User: What chemical problem does this site on a glutaredoxin domain-containing protein from Gammaproteobacteria pose for a nanobody?

Model: The site is mostly loops, flanked by helices. It mixes a large tryptophan ring with charged side chains and exposed backbone, so a binder has to cover nonpolar surface while giving the polar groups it buries a partner.

User: Here are the sequences, each numbered sequentially rather than by an antibody scheme.

Target: MPLKALALLLFSLVIADYFHLLEPRLTPNNKSVILYSTSWCRYCEQARDFFTRQNIHFIEKDIERDPIARQEYEQYHGQGVPLIVINDTLMQGFQARRFQQLYEK

Starting nanobody: QVQLQESGGGLVQAGGSLRLSCAASGSSVSNDSMGWYRQAPGKQREFVAISSDGRTYYAGSVKGRFTISRDNAKNTVYLQMNSLEPEDTAVYYCNVLVGSRFYWGQGTQVTVSA

Predicted complex (target, then binder):
């Protein structure tokens, strides 16, 4: 592959990743999704953005602003943010592939 | 992996000031969110302040009185506490969010007498 074609391919992949063009579409379902978050949490923003792009309905609970959310988070033994609850399954942190596996199971 | 050590707590009269320090060891945390939480007797641990991505965030109850700052060369975060009130009495915990996981110090006691 010539050097210019490789550079264009790499640039195109960077653009596609930025706009999430290669992201798989998840199959809609009725599972409950709860996002325990903070306002400053970078991976919480990534989860929020992903759910919005996928049209996944979720309930967000800020553990620093809502004492009830904090209590629920502590009952789940949260160890960081985000903590994501899909029906009865806990996911610590956010990775799109791991979420898809749990959501589409 | 990362270890946090708080210092600077103590007994102070209402209206006084204290400066808390939290030194991180085991790895550099310069790119991680670091901050302070506190726990008063019989209460849940609550957010106080955080330094993240060059920005600072404060709980409403301490805004204007407390200032978080950071010295990345010393791998250390600070909490300057001014105009202290008896309601600020608590164990103050430093934390850092590495990836999606919190790491906590052992805490330092702050007691504000009337």
């Amino acid at each position: 592959m010539p050097l210019k074609a490789l550079a264009l391919l790499l640039f195109s992949l960077v653009i596609a990743d930025y706009f999430h063009l290669l992201e798989p579409r998840l199959t809609p379902n009725n599972k409950s999704v709860i996002l325990y978050s903070t306002s400053w949490c970078r991976y919480c923003e990534q989860a929020r953005d992903f759910f919005t792009r996928q049209n996944i309905h979720f309930i967000e609970k800020d553990i620093e602003r809502d004492p009830i959310a904090r209590q629920e988070y502590e009952q789940y033994h949260g160890q960081g943010v985000p903590l994501i609850v899909i029906n009865d399954t806990l996911m610590q942190g956010f990775q799109a592939r791991r979420f898809q596996q749990l959501y589409e199971k | 992996q990362v270890q946090l050590q708080e210092s600077g707590g103590g007994l102070v009269q209402a209206g006084g000031s204290l400066r808390l320090s939290c030194a991180a060891s085991g790895s550099s945390v310069s790119n991680d969110s670091m901050g302070w939480y506190r726990q008063a007797p019989g209460k849940q641990r609550e957010f106080v302040a955080i330094s993240s991505d060059g920005r600072t965030y404060y709980a409403g109850s301490v805004k204007g009185r407390f200032t978080i700052s950071r010295d990345n060369a010393k791998n250390t975060v600070y909490l300057q506490m001014n105009s202290l009130e008896p309601e600020d009495t608590a164990v103050y915990y430093c934390n850092v969010l590495v990836g999606s996981r919190f790491y906590w110090g052992q805490g330092t006691q702050v007691t504000v007498s009337a």

Where does the binder sit?

Model: Its CDR1 and CDR2 gather around target W40, CDR3 runs along target Q79 to V81, and the framework meets target E64. All structures and effects here are computed, with each effect reflecting how a predicted interface is rated, not a measurement.

User: Round 1 makes D53Y and F102L in the binder. D53 in CDR2 forms a salt bridge with target R42. F102 in CDR3 rests against target W40, Q79, G80 and V81, with a backbone hydrogen bond to Q79.

Model: The pair is predicted to be strongly deleterious, and no reliable binding pose emerges. Losing either the charge pair or the flat ring could be responsible.

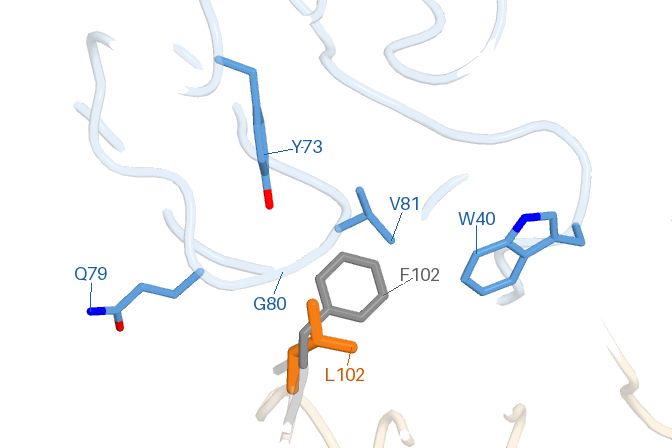
F102L overlaid on the earlier pose near target W40 and Q79 to V81, with the old side chain gray, the new one orange and target residues blue. Only one of the repeated predictions is pictured each time, with dashes for its possible hydrogen bonds; the text counts only contacts that most of the models share.

User: Round 2 tries F102Y with I50L. Binder I50, in CDR2, lies against target W40.

Model: This is predicted to be deleterious. L50 touches target E64 instead of W40, while Y102 keeps Q79 and G80 but leaves W40 and V81. Framework Y37 and F47 also lose E64. Reduced coverage of the tryptophan may be the cost, though neither mutation is isolated.

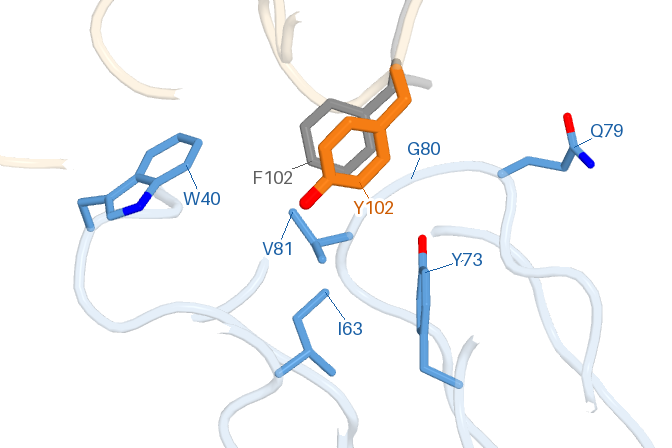
F102Y beside target W40, I63, Y73 and Q79 to V81.

User: Round 3 is S33Q alone. This CDR1 serine sits against target W40.

Model: The predicted effect is severely deleterious, leaving no dependable pose. Glutamine is much longer than serine and probably finds no room beside the ring.

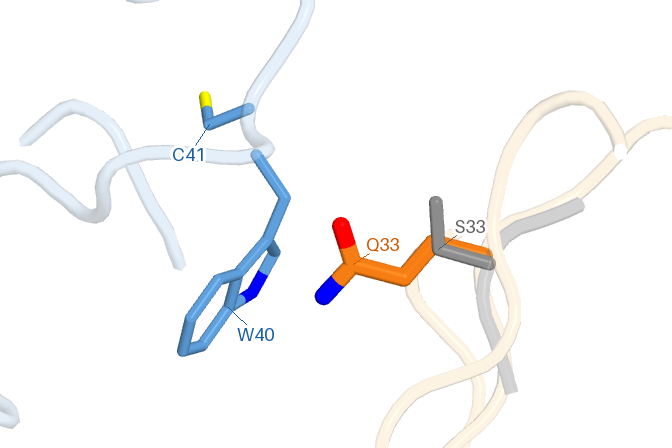
S33Q next to target W40 and C41.

User: Round 4 pairs F102H with G99F, at a CDR3 glycine that only grazes target Y43.

Model: Together they are predicted to be strongly deleterious, and the binder cannot be placed with confidence. Added bulk at 99 or a smaller, more polar ring at 102 might unsettle the loop. The starting design remains the current lead.

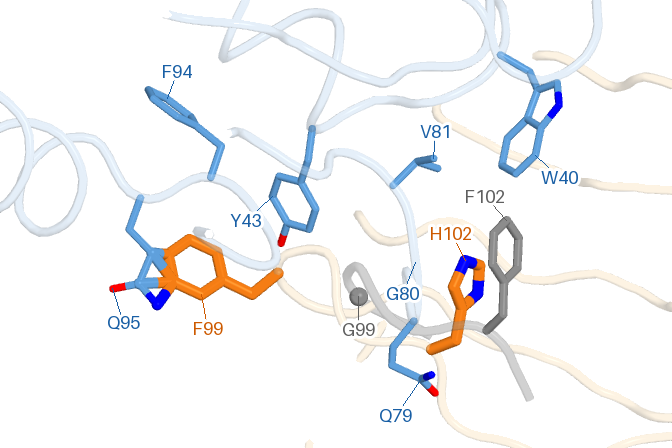
F102H and G99F among target W40, Y43, Q79 to V81 and F94.

User: Round 5 brings Y57E and S100A. Y57 in CDR2 leans on target W40, and the backbone of S100 in CDR3 hydrogen-bonds to target V81 and Q92.

Model: The combination is predicted to be neutral and is not kept. E57 trades W40 for a hydrogen bond to target S39, perhaps an even exchange. A100 retains both bonds, which need no serine hydroxyl. Binder R45 also comes near the like-charged target R70.

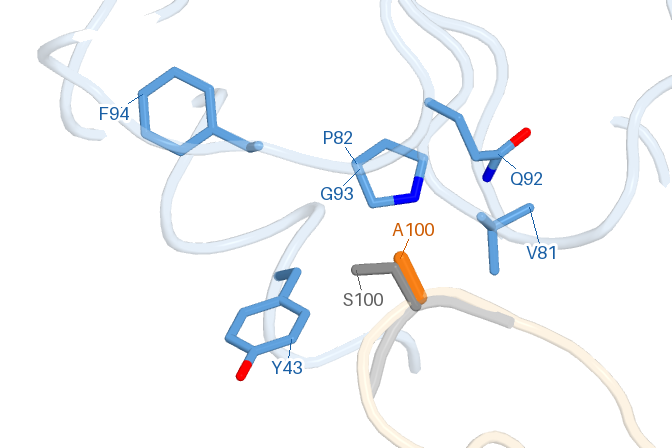
S100A with target Y43, V81, P82 and Q92.

User: Round 6 is S52Y with L97N. S52 in CDR2 hardly reaches target W40, while L97 in CDR3 contacts W40 and V81.

Model: This pair is predicted to be beneficial and becomes the current lead. Y52 spreads across target W40, C41, R42 and E45, hydrogen-bonding to E45 and the R42 backbone. N97 bonds to the V81 backbone. In CDR1, D32 gains a salt bridge to R42 and S33 a bond to the W40 backbone. Covering surface while satisfying polar groups probably outweighs the losses, which include the bond from binder S100 to V81, but the credit is shared.

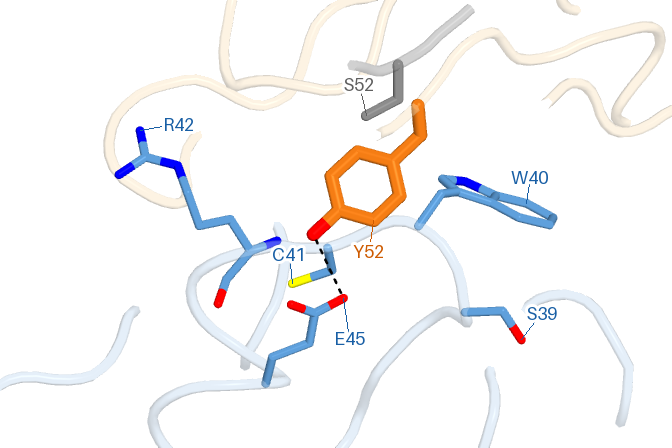
S52Y against target W40, C41, R42 and E45.

User: Round 7 makes Y52A, at the tyrosine spanning target W40 to E45, and S100G. S100 now touches target Y43 and bonds to Q92 through its backbone.

Model: A deleterious effect is predicted. A52 scarcely meets W40, and binder S33 loses its backbone partner there. G100 keeps Q92 and regains the V81 bond, so the missing tyrosine is the likelier cause.

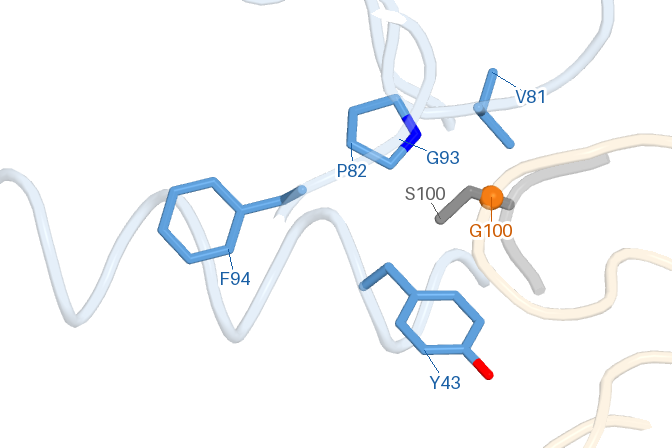
S100G near target Y43, V81, P82 and G93.

User: Round 8 is S33T. In the current lead, S33 both touches target W40 and hydrogen-bonds to its backbone.

Model: It is predicted to be deleterious. T33 keeps the bond but loses the close fit against W40, and binder Y52 no longer nestles against target E45. Taken with glutamine, this suggests a space too tight for even an extra methyl group.

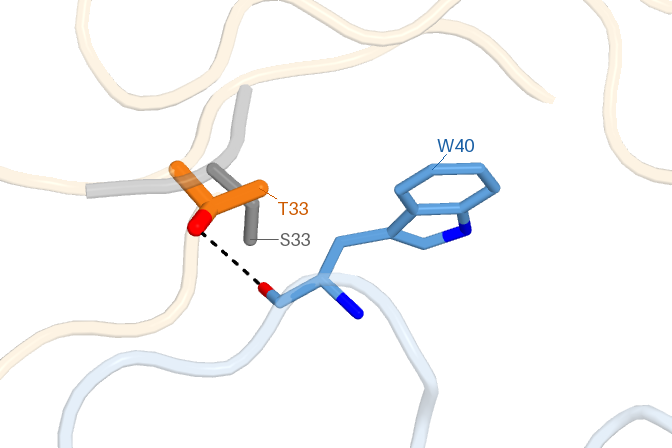
S33T beside target W40.

User: Round 9 combines D32M and F102Q. D32 pairs with target R42, and F102 now lies on target I63, G80 and V81, still bonded to Q79.

Model: These are predicted to be strongly deleterious, with no trustworthy pose. A salt bridge and an aromatic ring disappear together, so their costs cannot be separated.

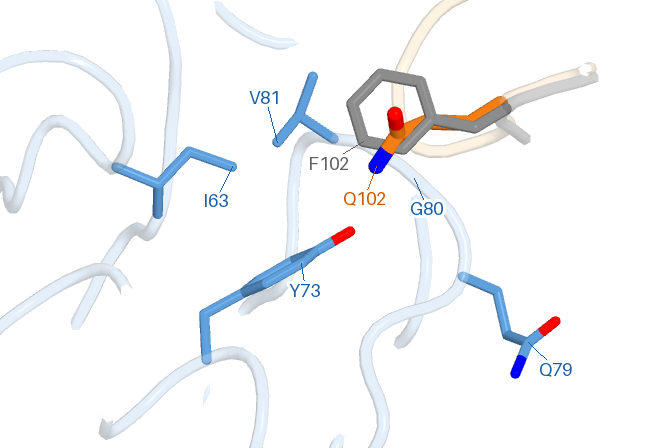
F102Q overlaid on the earlier pose near target I63, Y73 and Q79 to V81.

User: Round 10 makes F102Y by itself, starting from those same contacts.

Model: Here it is predicted to be beneficial, and it joins the current lead. Y102 keeps the Q79 backbone bond and lies along target Q79, G80 and V81, leaving I63. The ring may fit this loop better, though no new hydrogen bond explains the gain. The difference from round 2 could reflect I50L or the changed background.

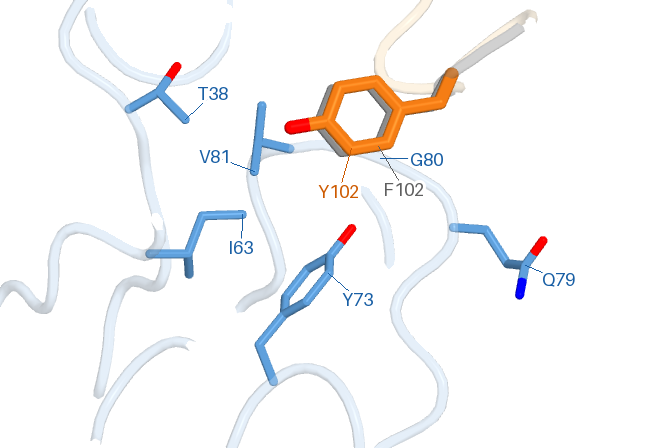
F102Y with target T38, I63, Y73 and Q79 to V81.

User: Round 11 tries G99Y and S100I. G99 just brushes target Y43, while S100 touches Y43 and bonds to Q92.

Model: The prediction is strongly deleterious, and no convincing pose remains. Two large neighbors may crowd this turn, or branched isoleucine may distort the backbone that reaches Q92.

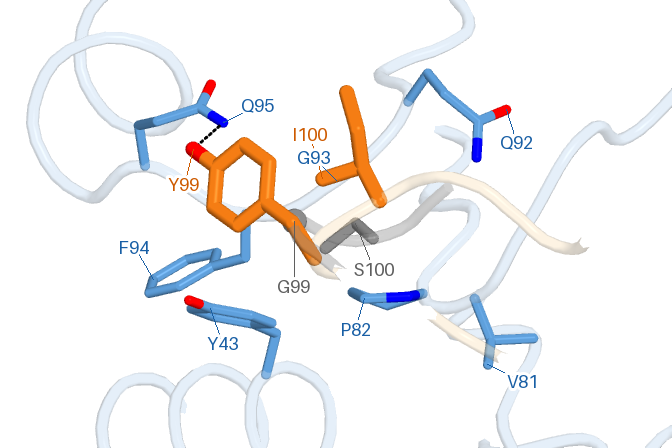
S100I and G99Y near target Y43, V81, P82 and Q92.

User: Round 12 is N31D and N97L. N31 in CDR1 touches target R42 and bonds to it through its backbone. N97 touches target V81 and bonds to that residue's backbone.

Model: This pair is predicted to be highly deleterious. D31 makes no stable contact, despite the nearby arginine. L97 touches target C41 and V81, but its side chain cannot hydrogen-bond. Binder D32 loses its salt bridge and S33 loses W40, so either mutation may be dislodging CDR1.

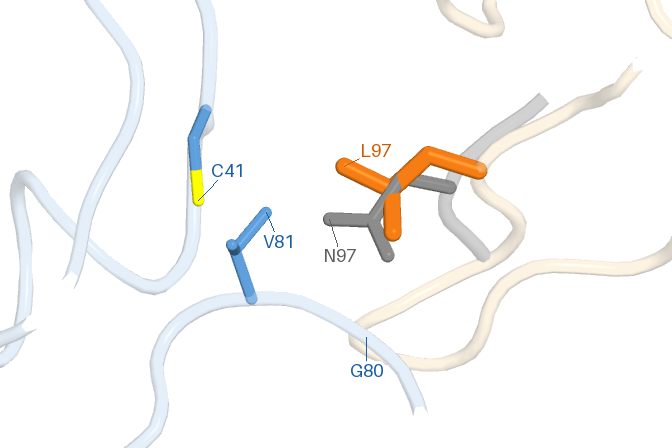
N97L beside target C41, G80 and V81.

User: Round 13 puts S100G with R101W. S100 still meets target Y43 and Q92, and its CDR3 neighbor R101 only skims target Q79 and G80.

Model: The two are predicted to be beneficial, and both enter the current lead. W101 settles against target Q79 and Q92, G100 keeps the Q92 bond, and binder D32 gains a hydrogen bond to Y43. The broad indole plausibly covers the glutamines while glycine lets the loop adjust, but neither is tested alone.

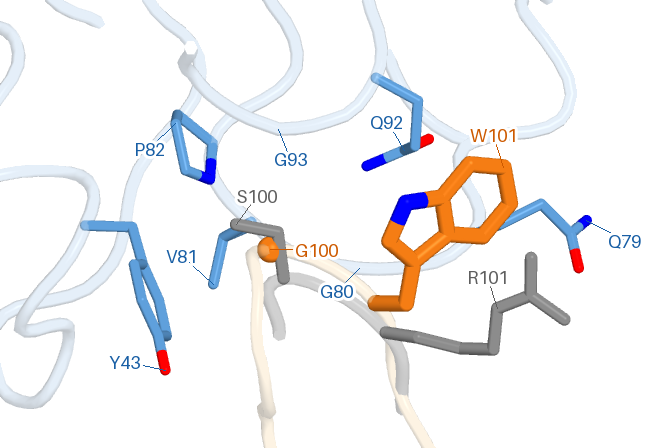
S100G and R101W among target Y43, Q79 to P82 and Q92.

User: Round 14 makes Y52E and G99Y. Y52 still spans target W40 to E45, and the G99 backbone now bonds to target Y43.

Model: This is predicted to be deleterious. Y99 keeps its bond and adds contact with Y43, so a ring can fit there. E52 holds only R42, and binder S33 loses W40. A salt bridge from binder D53 to R42 appears, but seemingly cannot replace the tyrosine's coverage.

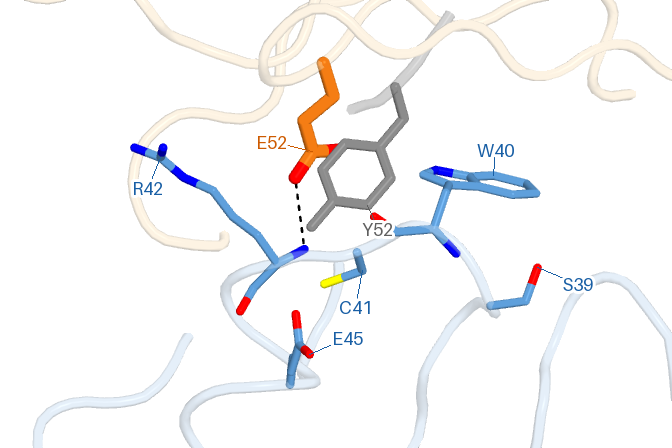
Y52E near target W40, C41, R42 and E45.

User: Round 15 is G100A with Y102K. G100 bonds to target Q92, and Y102 lines target Q79 to V81.

Model: A strongly deleterious effect is predicted, without a credible pose. Alanine at 100 is tolerated in round 5, on a different background, which makes replacing the ring with flexible, charged lysine the stronger suspect.

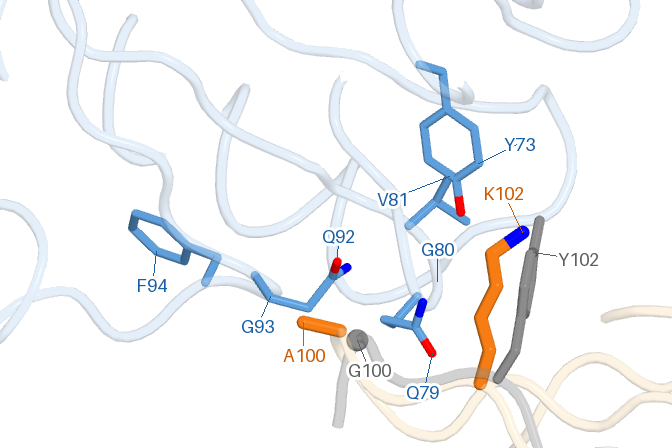
Y102K and G100A overlaid on the earlier pose near target Y73, Q79 to V81 and Q92.

User: Round 16 is Y57M alone, at the CDR2 tyrosine resting on target W40.

Model: It is predicted to be sharply deleterious. M57 still touches W40, but binder S33 loses that residue and F47 loses target E64. The tyrosine may brace its neighbors in this lead. Since glutamate is tolerated in round 5, that role would depend on context.

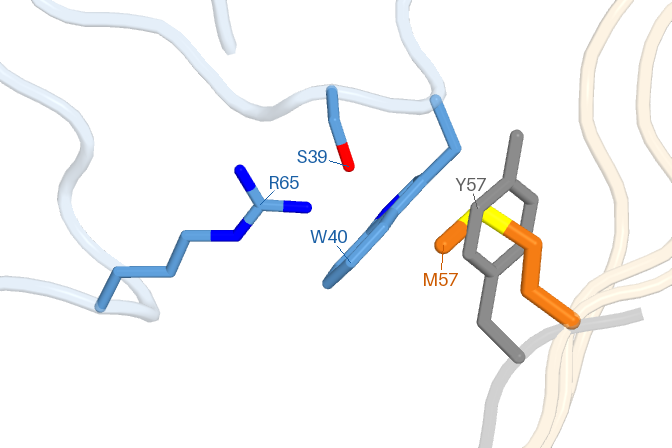
Y57M with target S39, W40 and R65.

User: Round 17 makes N31S and D32K. N31 now hardly contacts target R42, while D32 touches and hydrogen-bonds to target Y43.

Model: The pair is predicted to be strongly deleterious, and the pose becomes uncertain. Lysine would remove the aspartate's bond and put positive charge near R42, a plausible cause, though N31S may contribute.

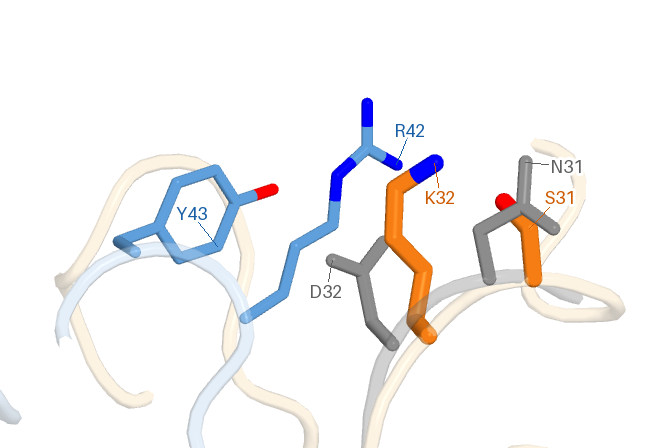
D32K and N31S overlaid on the earlier pose beside target R42 and Y43.

User: Round 18 is Y52D alone, replacing the ring that covers target W40, C41, R42 and E45.

Model: The change is predicted to be deleterious. D52 only grazes W40 and R42, binder S33 loses W40, and N97 loosens against V81. As with alanine and glutamate, the side chain seems too small to bridge this patch.

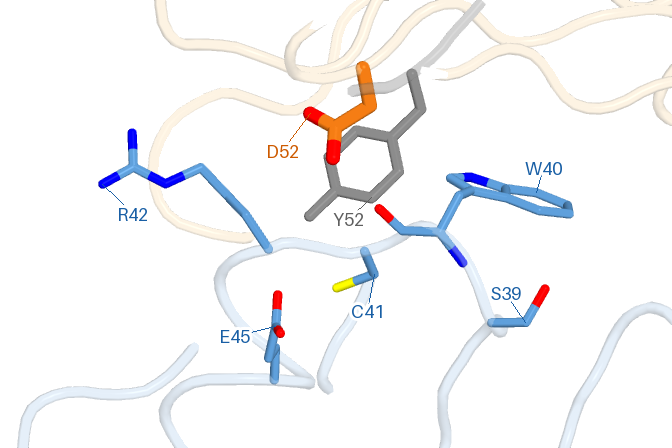
Y52D near target W40, C41, R42 and E45.

User: Round 19 is I50T, at the isoleucine against target W40.

Model: This is predicted to be neutral, so the current lead stands. T50 still touches W40, and binder Y37 gains a hydrogen bond to target E64. Threonine shares isoleucine's branching near the backbone, which may preserve the contact that leucine loses.

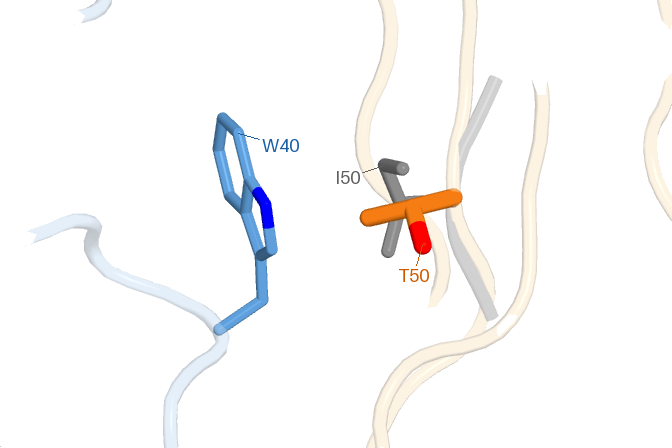
I50T beside target W40.

User: Which design is best overall?

Model: The lead from round 13, carrying S52Y, L97N, S100G, R101W and F102Y. Its modelled interface is confident, and it is predicted to be far better than the start.

Final nanobody: QVQLQESGGGLVQAGGSLRLSCAASGSSVSNDSMGWYRQAPGKQREFVAISYDGRTYYAGSVKGRFTISRDNAKNTVYLQMNSLEPEDTAVYYCNVNVGGWYYWGQGTQVTVSA

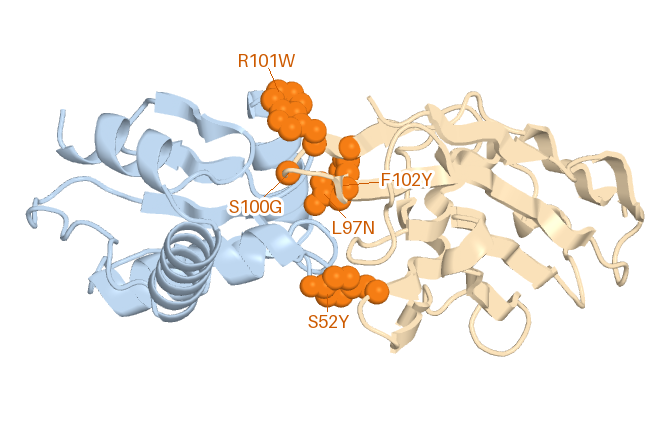
The whole final complex, with the target pale blue, the binder pale orange and side chains that differ from the start as orange spheres.

User: What does this target want from a binder?

Model: The predictions favor enclosing target W40 with binder S33, F47, I50, Y52 and Y57. Position 33 does best as a small serine, 50 accepts isoleucine or threonine, and 57 prefers tyrosine to methionine. At 52, tyrosine supplies both the reach and the hydroxyl to span W40 to E45. Aspartate at 32 suits target R42 and Y43.

In CDR3, they favor hydrogen bonds from binder N97 to the target V81 backbone, and from the backbones of G99, G100 and Y102 to target Y43, Q92 and Q79. Position 100 stays small, while aromatic W101 and Y102 cover Q92 and the Q79 to V81 loop.

They argue against larger residues at 33 and small or acidic ones at 52. With less certainty, because these come from paired mutations, they also disfavor methionine or lysine at 32, bulk at both 99 and 100, and leucine, histidine, glutamine or lysine at 102.